The target is an IS110 family transposase from Streptococcus pneumoniae, possibly just one domain of it: MDNQVDLKYYIWRYSHALCGIDVAKNKHDVTALNVSGKTVLKPLTFSNNKAGFELLDLSLRQLNQDYLIALEDTGHYAFNLLNFLHEQGYKVYTY

The starting binder is a nanobody of 118 residues: QVQLVETGGGLVQAGGSLRLSCATSGFTSSSNIMGWYRQAPGKERELVASISSSGVTLYADSVKGRFTISRDNAKNTISLEMNSLKPDDTAVYYCNITPKYSRRPDNWGQGTQVTVSS

Predicted starting complex, target first:
């Protein structure tokens, strides 16, 4: 992807709703927008561990559509989350 | 074939309590997500609570602190303990089992009516 500057560009390009994750050392923050650009998941904080990843998974499953998950690849902080998301079959874009 | 049977609904005064139960069959218990949903007349079905096979729980904000979901993997049952009931909790309550890699709940029981009078 040559252009990574705009969340609405990713929605248009991939025809998916978008779930954005802000990665940190001990916890992450997530929100999600539908294809119209409306927030459908209020900001949620989850721990950088298996229980937190399962909470994210439960939260995303209650949304009635498929999402492209976007997150910053911060290396070590994102590694376990990325593994989890891939194992669950989510479509993930790192920038 | 998945079968889900909800029980425990009824009429209760505001502030009261009910315990819903769901008997399930036709699933292995090790790889699914179980949940309770509700639907009031004229509204879409909404999540009330869900629980992973490892016991991680998620609650709707409107019921947090009042409702408790639990599961017994040996008996293939889930329960919803409902306390401090409000008239806004009036709905048909459905249990659900969602396979691990499924994105959407697609196995529904017949539901049980909960009516909370003021």
């Amino acid at each position: 992807m040559d252009n990574q500057v705009d969340l609405k560009y990713y929605i248009w390009r991939y025809s998916h709703a978008l779930c954005g994750i802000d990665v940190a050392k001990n916890k992450h923050d997530v929100t999600a927008l539908n294809v119209s650009g409306k927030t459908v998941l209020k900001p949620l904080t989850f721990s950088n561990n298996k229980a937190g990843f399962e909470l994210l998974d439960l939260s995303l499953r209650q949304l009635n559509q498929d999402y492209l998950i976007a997150l910053e690849d911060t290396g070590h902080y994102a590694f376990n989350l990325l593994n989890f998301l891939h194992e669950q079959g989510y479509k993930v874009y790192t920038y | 074939q998945v079968q889900l049977v909800e029980t425990g609904g009824g009429l209760v005064q505001a502030g009261g309590s009910l315990r819903l139960s769901c008997a399930t069959s036709g699933f292995t218990s090790s790889s699914n997500i179980m949940g309770w949903y509700r639907q009031a007349p004229g509204k879409e079905r909404e999540l009330v609570a869900s629980i992973s096979s490892s016991g991680v729980t998620l609650y709707a904000d409107s019921v947090k602190g009042r409702f408790t979901i639990s599961r017994d993997n040996a008996k293939n049952t889930i329960s919803l303990e409902m306390n401090s009931l409000k008239p806004d909790d009036t709905a048909v309550y459905y249990c659900n089992i969602t396979p691990k890699y499924s994105r959407r709940p697609d196995n529904w029981g017949q539901g049980t009516q909960v009516t909370v009078s003021s």

The site combines a helical stretch of the target, where nonpolar A51, L55 and L58 lie among E54, S59, R61 and Q62, with loops around N64 and Y90. The nanobody meets the helix mainly through CDR1 and CDR2, its first two binding loops, while CDR3 reaches from target R61 toward the target's loops. Numbering runs sequentially along each chain, with no antibody scheme, and both chains happen to have an L58.

Every structure here, and every gain, loss or tie in binding, is computed rather than measured. Each mutant is made from and compared with the parent, the best design so far.

Problem: Is the binder's L58N mutant predicted to strengthen or weaken binding?

Solution: It is predicted to weaken it greatly. In the parent, this CDR2 leucine rests against target L55, L58 and S59, whereas the mutant has no reliable placement on the target. Asparagine is similar in size but polar, so the likely cost is an amide that gives up water to face leucines it cannot hydrogen bond with.

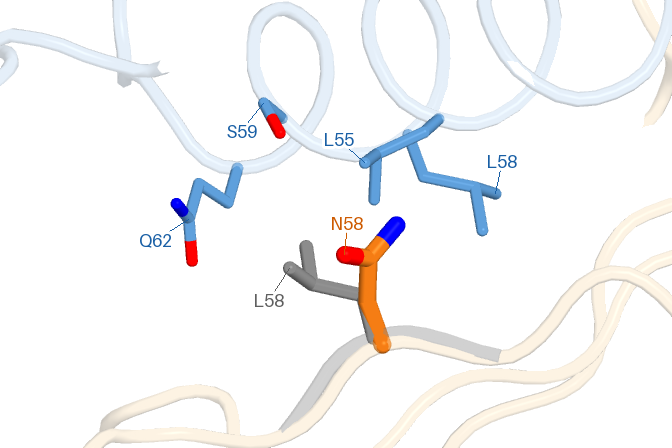
Binder L58N, overlaid on the parent's pose near target L55, L58, S59 and Q62, with the old side chain gray, the new one orange and target residues blue. Throughout, dashed lines are the polar contacts of just the one model drawn; some don't hold up in repeat predictions, and the text doesn't count them.

Problem: For V56H/R103F, which way does predicted binding move, if at all?

Solution: Sharply downward. The parent's V56, in CDR2, nestles against target A51, E54 and L55, and its R103, in CDR3, lies against target Y90 and hydrogen bonds to it. The mutant cannot be docked with confidence. Histidine is bulkier and more polar than valine, and a phenylalanine side chain cannot supply that hydrogen bond, so either substitution could be responsible.

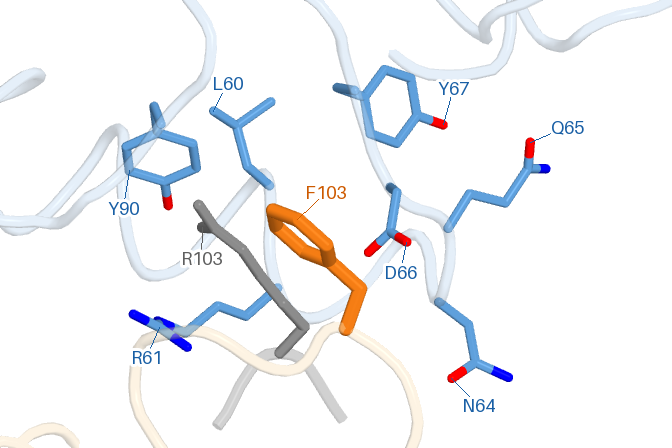
R103F with target R61, N64, D66, Y67 and Y90.

Problem: True or false: S50D/R103K strengthens predicted binding.

Solution: False; it becomes far weaker, and the bound arrangement is uncertain. S50 in the parent's CDR2 only grazes target L58, and aspartate would put a charge beside that leucine. Lysine keeps the charge of binder R103 but lacks the flat guanidinium group that may suit target Y90. The two effects cannot be separated here.

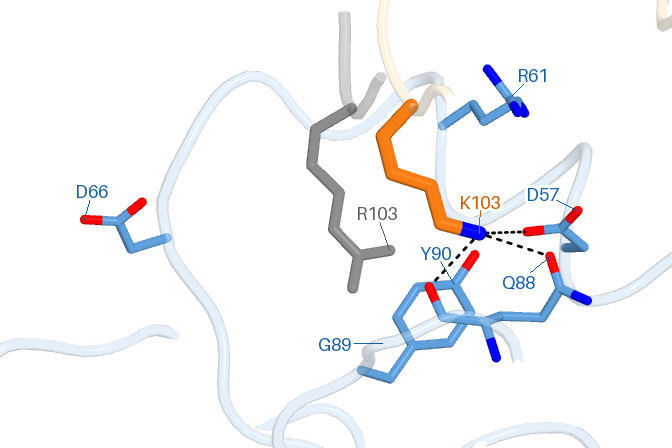
R103K with target D57, R61, D66, Q88 and Y90.

Problem: How does S50T affect the computed favorability of binding?

Solution: It is essentially unaffected. Threonine at this CDR2 position brushes target L58 as lightly as serine does. The extra methyl group seems to fit without adding anything useful, and the starting design remains the parent.

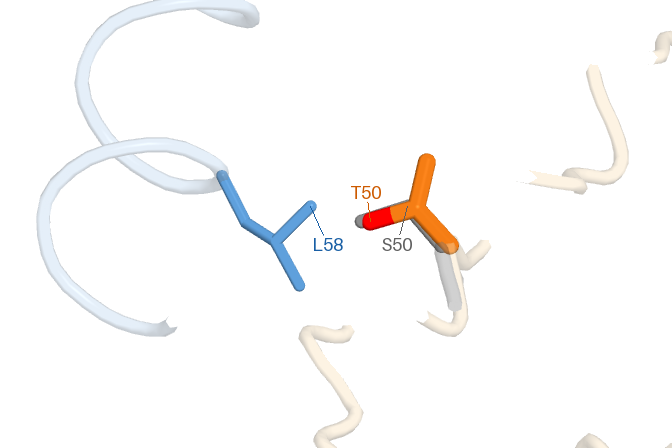
S50T beside target L58.

Problem: Is V56D expected to strengthen or weaken binding?

Solution: It is expected to weaken it severely. The valine's contacts with target A51, E54 and L55 give way to a complex with no dependable geometry. Aspartate would bring a negative charge to a partly nonpolar patch, right beside negative E54, so lost packing and repulsion probably both contribute.

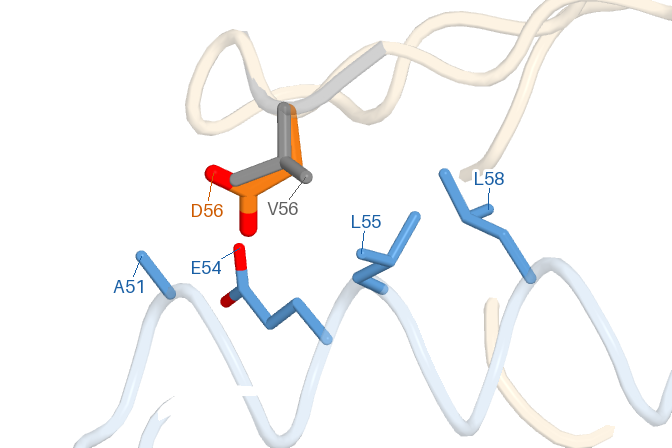
V56D overlaid on the parent's pose, with target A51, E54, L55 and L58.

Problem: In which direction, if any, does S102R move predicted binding?

Solution: Upward, and this mutant becomes the parent. The CDR3 serine makes a backbone hydrogen bond to target R61, while the arginine only skims that residue. These contacts do not explain the improvement.

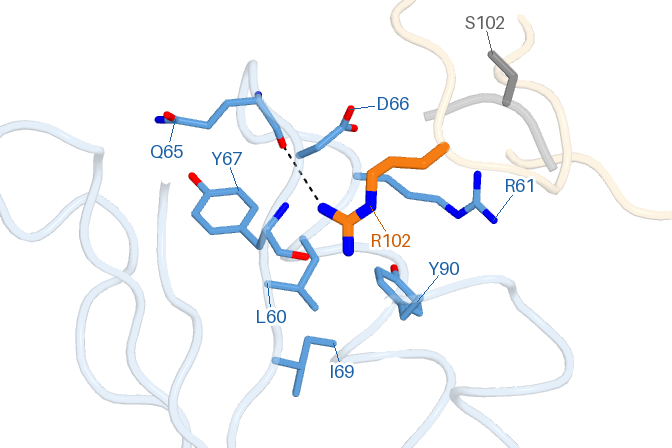
S102R with target R61, Q65, D66, Y67 and Y90.

Problem: True or false: V56H/R102W improves modelled binding.

Solution: False; it falls steeply, and no convincing complex emerges. Tryptophan replaces a CDR3 arginine that has little contact with target R61, while histidine replaces the valine seated on target A51, E54 and L55. Both mutants containing V56H fare badly, which casts suspicion on the histidine, although neither tests it alone.

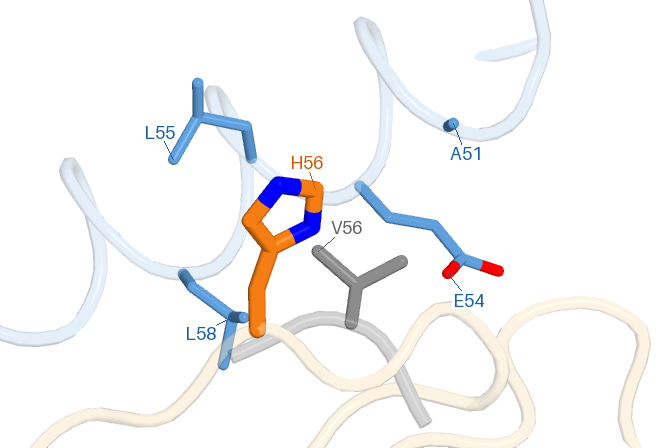
V56H with target A51, E54, L55 and L58.

Problem: What does T57S do to the predicted favorability of binding?

Solution: Very little, so the parent stays. Either residue at this CDR2 position makes only glancing contact with target L55 and L58, suggesting that threonine's methyl group is dispensable. Binder R104 picks up a hydrogen bond to target N64, with no evident benefit.

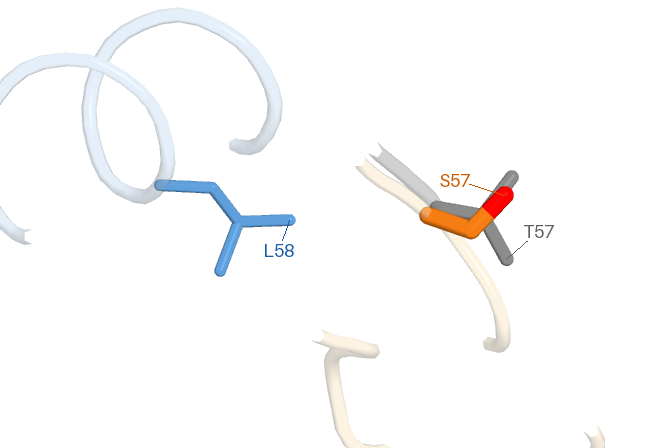
T57S beside target L58.

Problem: Is V56N predicted to tighten or loosen binding?

Solution: It is predicted to loosen it a great deal. Without valine against target A51, E54 and L55, the binder's position is again unresolved. Asparagine is neutral, so charge repulsion cannot be the whole story at this spot. The patch appears to prefer a nonpolar partner.

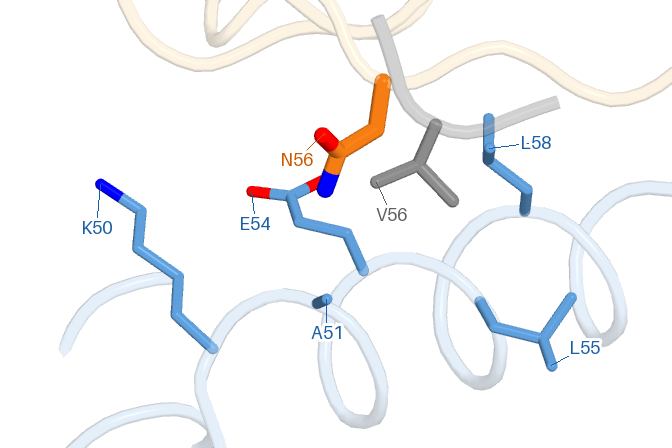
V56N with target K50, A51, E54, L55 and L58.

Problem: For V56P, what is the direction of any change in computed binding?

Solution: Steeply downward, with no trustworthy fit to the target. Proline is small and nonpolar, but its ring restricts the backbone and removes an amide hydrogen. The valine's fit against target A51, E54 and L55 may therefore depend on CDR2's shape as well as its chemistry.

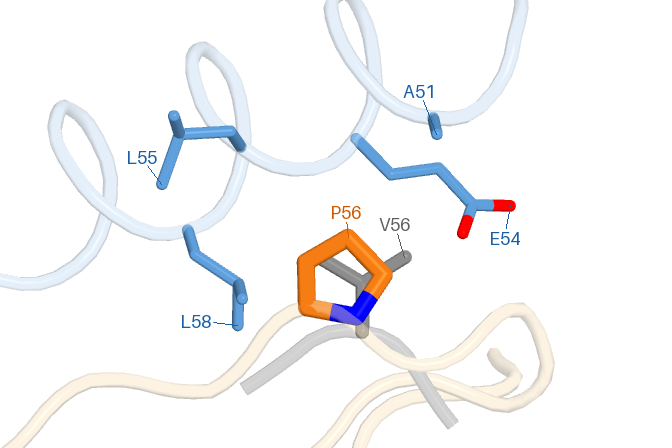
V56P with target A51, E54, L55 and L58.

Problem: True or false: S54R/Y101Q strengthens predicted binding.

Solution: False; it is essentially unchanged, and neither substitution is kept. In CDR2, serine's hydrogen bond to target E54 becomes a salt bridge, with the arginine also lying against that glutamate. In CDR3, the parent's Y101 lightly touches target R61, E87 and Q88, while glutamine finds no lasting partner. Binder R104 gains hydrogen bonds to the backbone of target L63 and Q65, and leans on Q65. Gains and losses may cancel, or the new polar contacts may be worth little in competition with water.

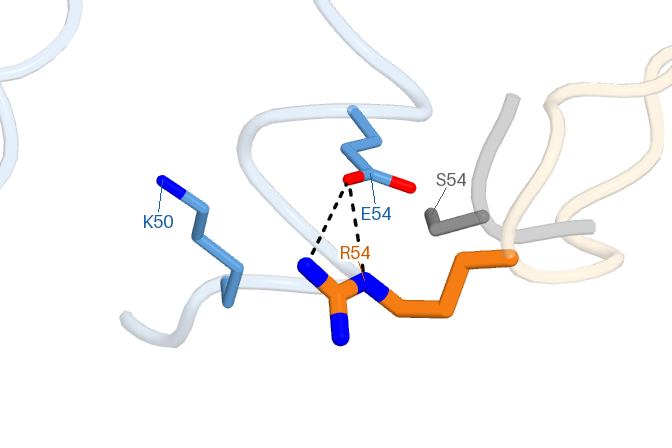
S54R with target K50 and E54.

Problem: How is the modelled favorability of binding affected by I33G/Y101W?

Solution: It drops a long way, leaving the binding mode undefined. I33 in the parent's CDR1 presses against target L58 and R61. Glycine removes that side chain and makes the backbone more flexible, a plausible cause. However, the bulky tryptophan replacing the lightly engaged Y101 could also interfere.

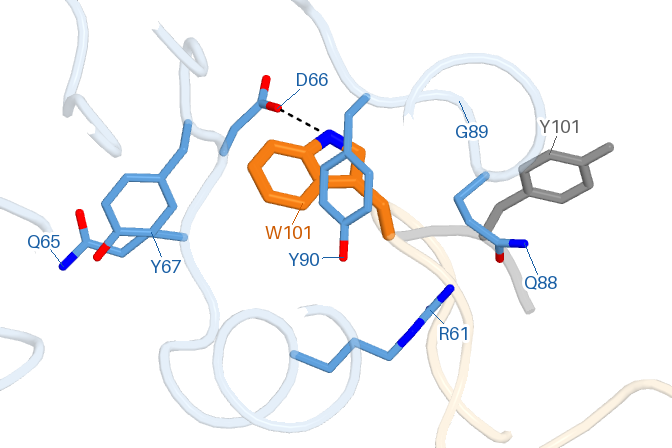
Y101W with target R61, D66, Y67, Q88 and Y90.

Problem: Is I33P/K100I predicted to strengthen or weaken binding?

Solution: It is predicted to strengthen it greatly, and both substitutions pass into the new parent. Proline preserves the CDR1 contacts with target L58 and R61. In CDR3, K100 offers a backbone hydrogen bond to target R61, whereas isoleucine fits against R61, G89 and Y90. The binder also shifts, so that its T98 meets target R61 with both packing and a backbone hydrogen bond, and its L58 gains contact with target S59.

A branched hydrocarbon plausibly suits the tyrosine ring and the arginine's aliphatic stem, and it removes a positive charge near R61. Still, the substitutions arrive together, so neither can claim the gain alone.

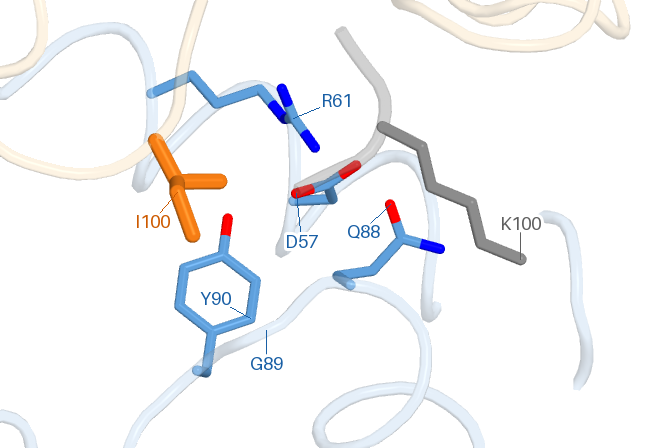
K100I, with the old binder overlaid on the new pose, near target D57, R61, Q88, G89 and Y90.

Problem: Which way, if either, does S52R/V56R shift expected binding?

Solution: Far downward, with no credible docking. In the parent, S52 hydrogen bonds to target E54 and sits against E54 and L58, while V56 contacts target A51, E54, L55 and L58. Arginine can pair with glutamate, but two long, charged side chains probably crowd a place where CDR2 lies close to the helix.

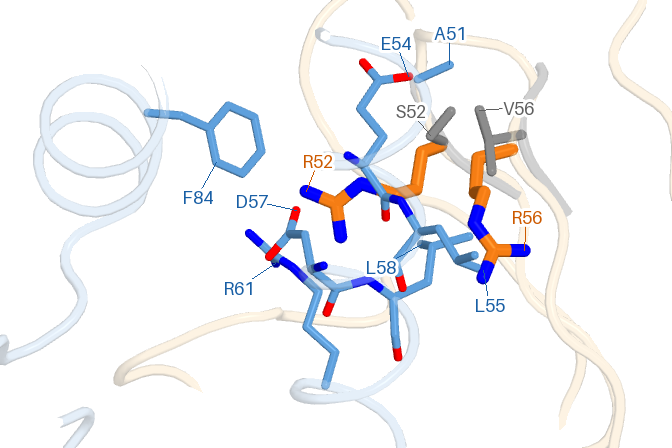
S52R/V56R overlaid on the parent's pose, with target A51, E54, L55, D57, L58 and R61.

Problem: True or false: Y101F/R102Q improves computed binding.

Solution: False; it gets weaker. In the current parent, Y101 lies against target D66, Y67 and Y90 and hydrogen bonds to the backbone of K91. Phenylalanine loses that bond and contacts target N64, Q65 and D66 instead. Binder residue 102 trades contact with target Q65 for packing and a hydrogen bond with D66. The tyrosine hydroxyl may help hold CDR3 in place, though losing the arginine could matter too.

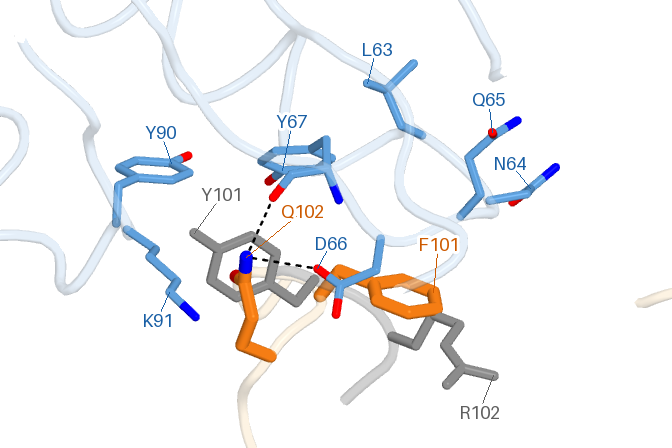
Y101F/R102Q with target N64, Q65, D66, Y67, Y90 and K91.

Problem: What happens to the predicted favorability of binding with I100T?

Solution: It goes down sharply. Threonine keeps contact with target R61 but loses isoleucine's reach to G89 and Y90. Other CDR3 contacts go too: the T98 backbone hydrogen bond to target R61, the Y101 bond to target K91, and the R102 contact with target Q65. This single substitution suggests that the larger, nonpolar isoleucine supports the seating of the whole loop.

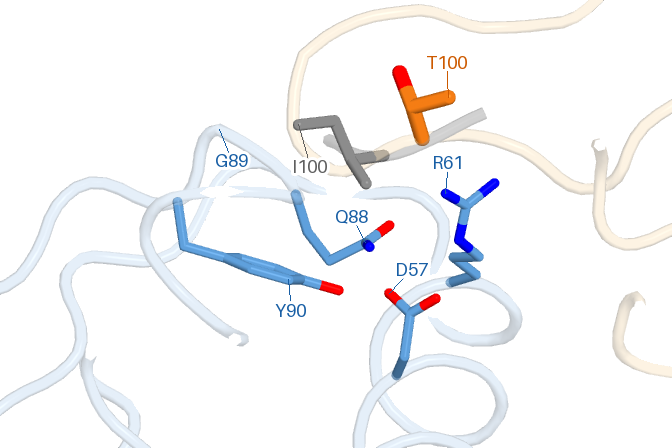
I100T with target D57, R61, Q88, G89 and Y90.

The best design overall is I33P/K100I/S102R: QVQLVETGGGLVQAGGSLRLSCATSGFTSSSNPMGWYRQAPGKERELVASISSSGVTLYADSVKGRFTISRDNAKNTISLEMNSLKPDDTAVYYCNITPIYRRRPDNWGQGTQVTVSS

It is predicted to bind far better than the starting nanobody, with moderate confidence in the modelled interface.

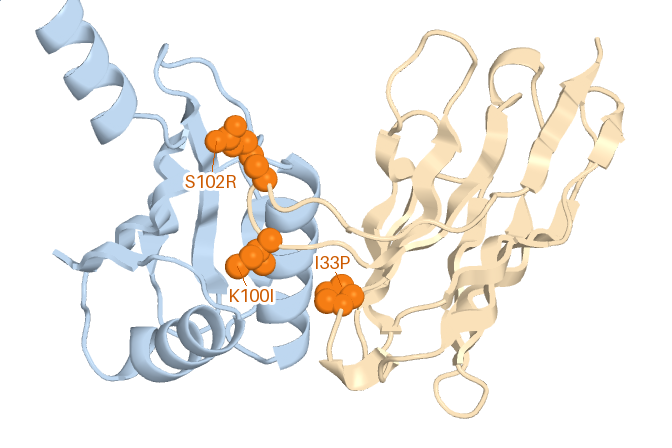
The whole final complex, with the target pale blue, the binder pale orange and the side chains of I33P/K100I/S102R as orange spheres.

Against this target, the predictions favor nonpolar packing in two areas. Along the helix at target A51, L55 and L58, they favor a compact valine at binder position 56 and a leucine at 58, accompanied by proline or isoleucine at 33, with framework L47 against target Q62. Small serines at binder positions 52 and 54 supply hydrogen bonds to target E54. Around target R61, G89 and Y90, the preferred CDR3 has isoleucine at 100, with T98 bonding to R61 and tyrosine at 101 reaching the K91 backbone. Arginine is favored over serine at 102, for reasons the contacts leave open.

The predictions argue against polar residues or proline at binder position 56, asparagine at 58 and threonine at 100. Less certainly, because they come paired with other changes, they also disfavor glycine at 33, charges at 50 and 52, and replacing R103. Swapping serine and threonine at 50 or 57 changes little, and an extra salt bridge or hydrogen bond is no guarantee of better predicted binding.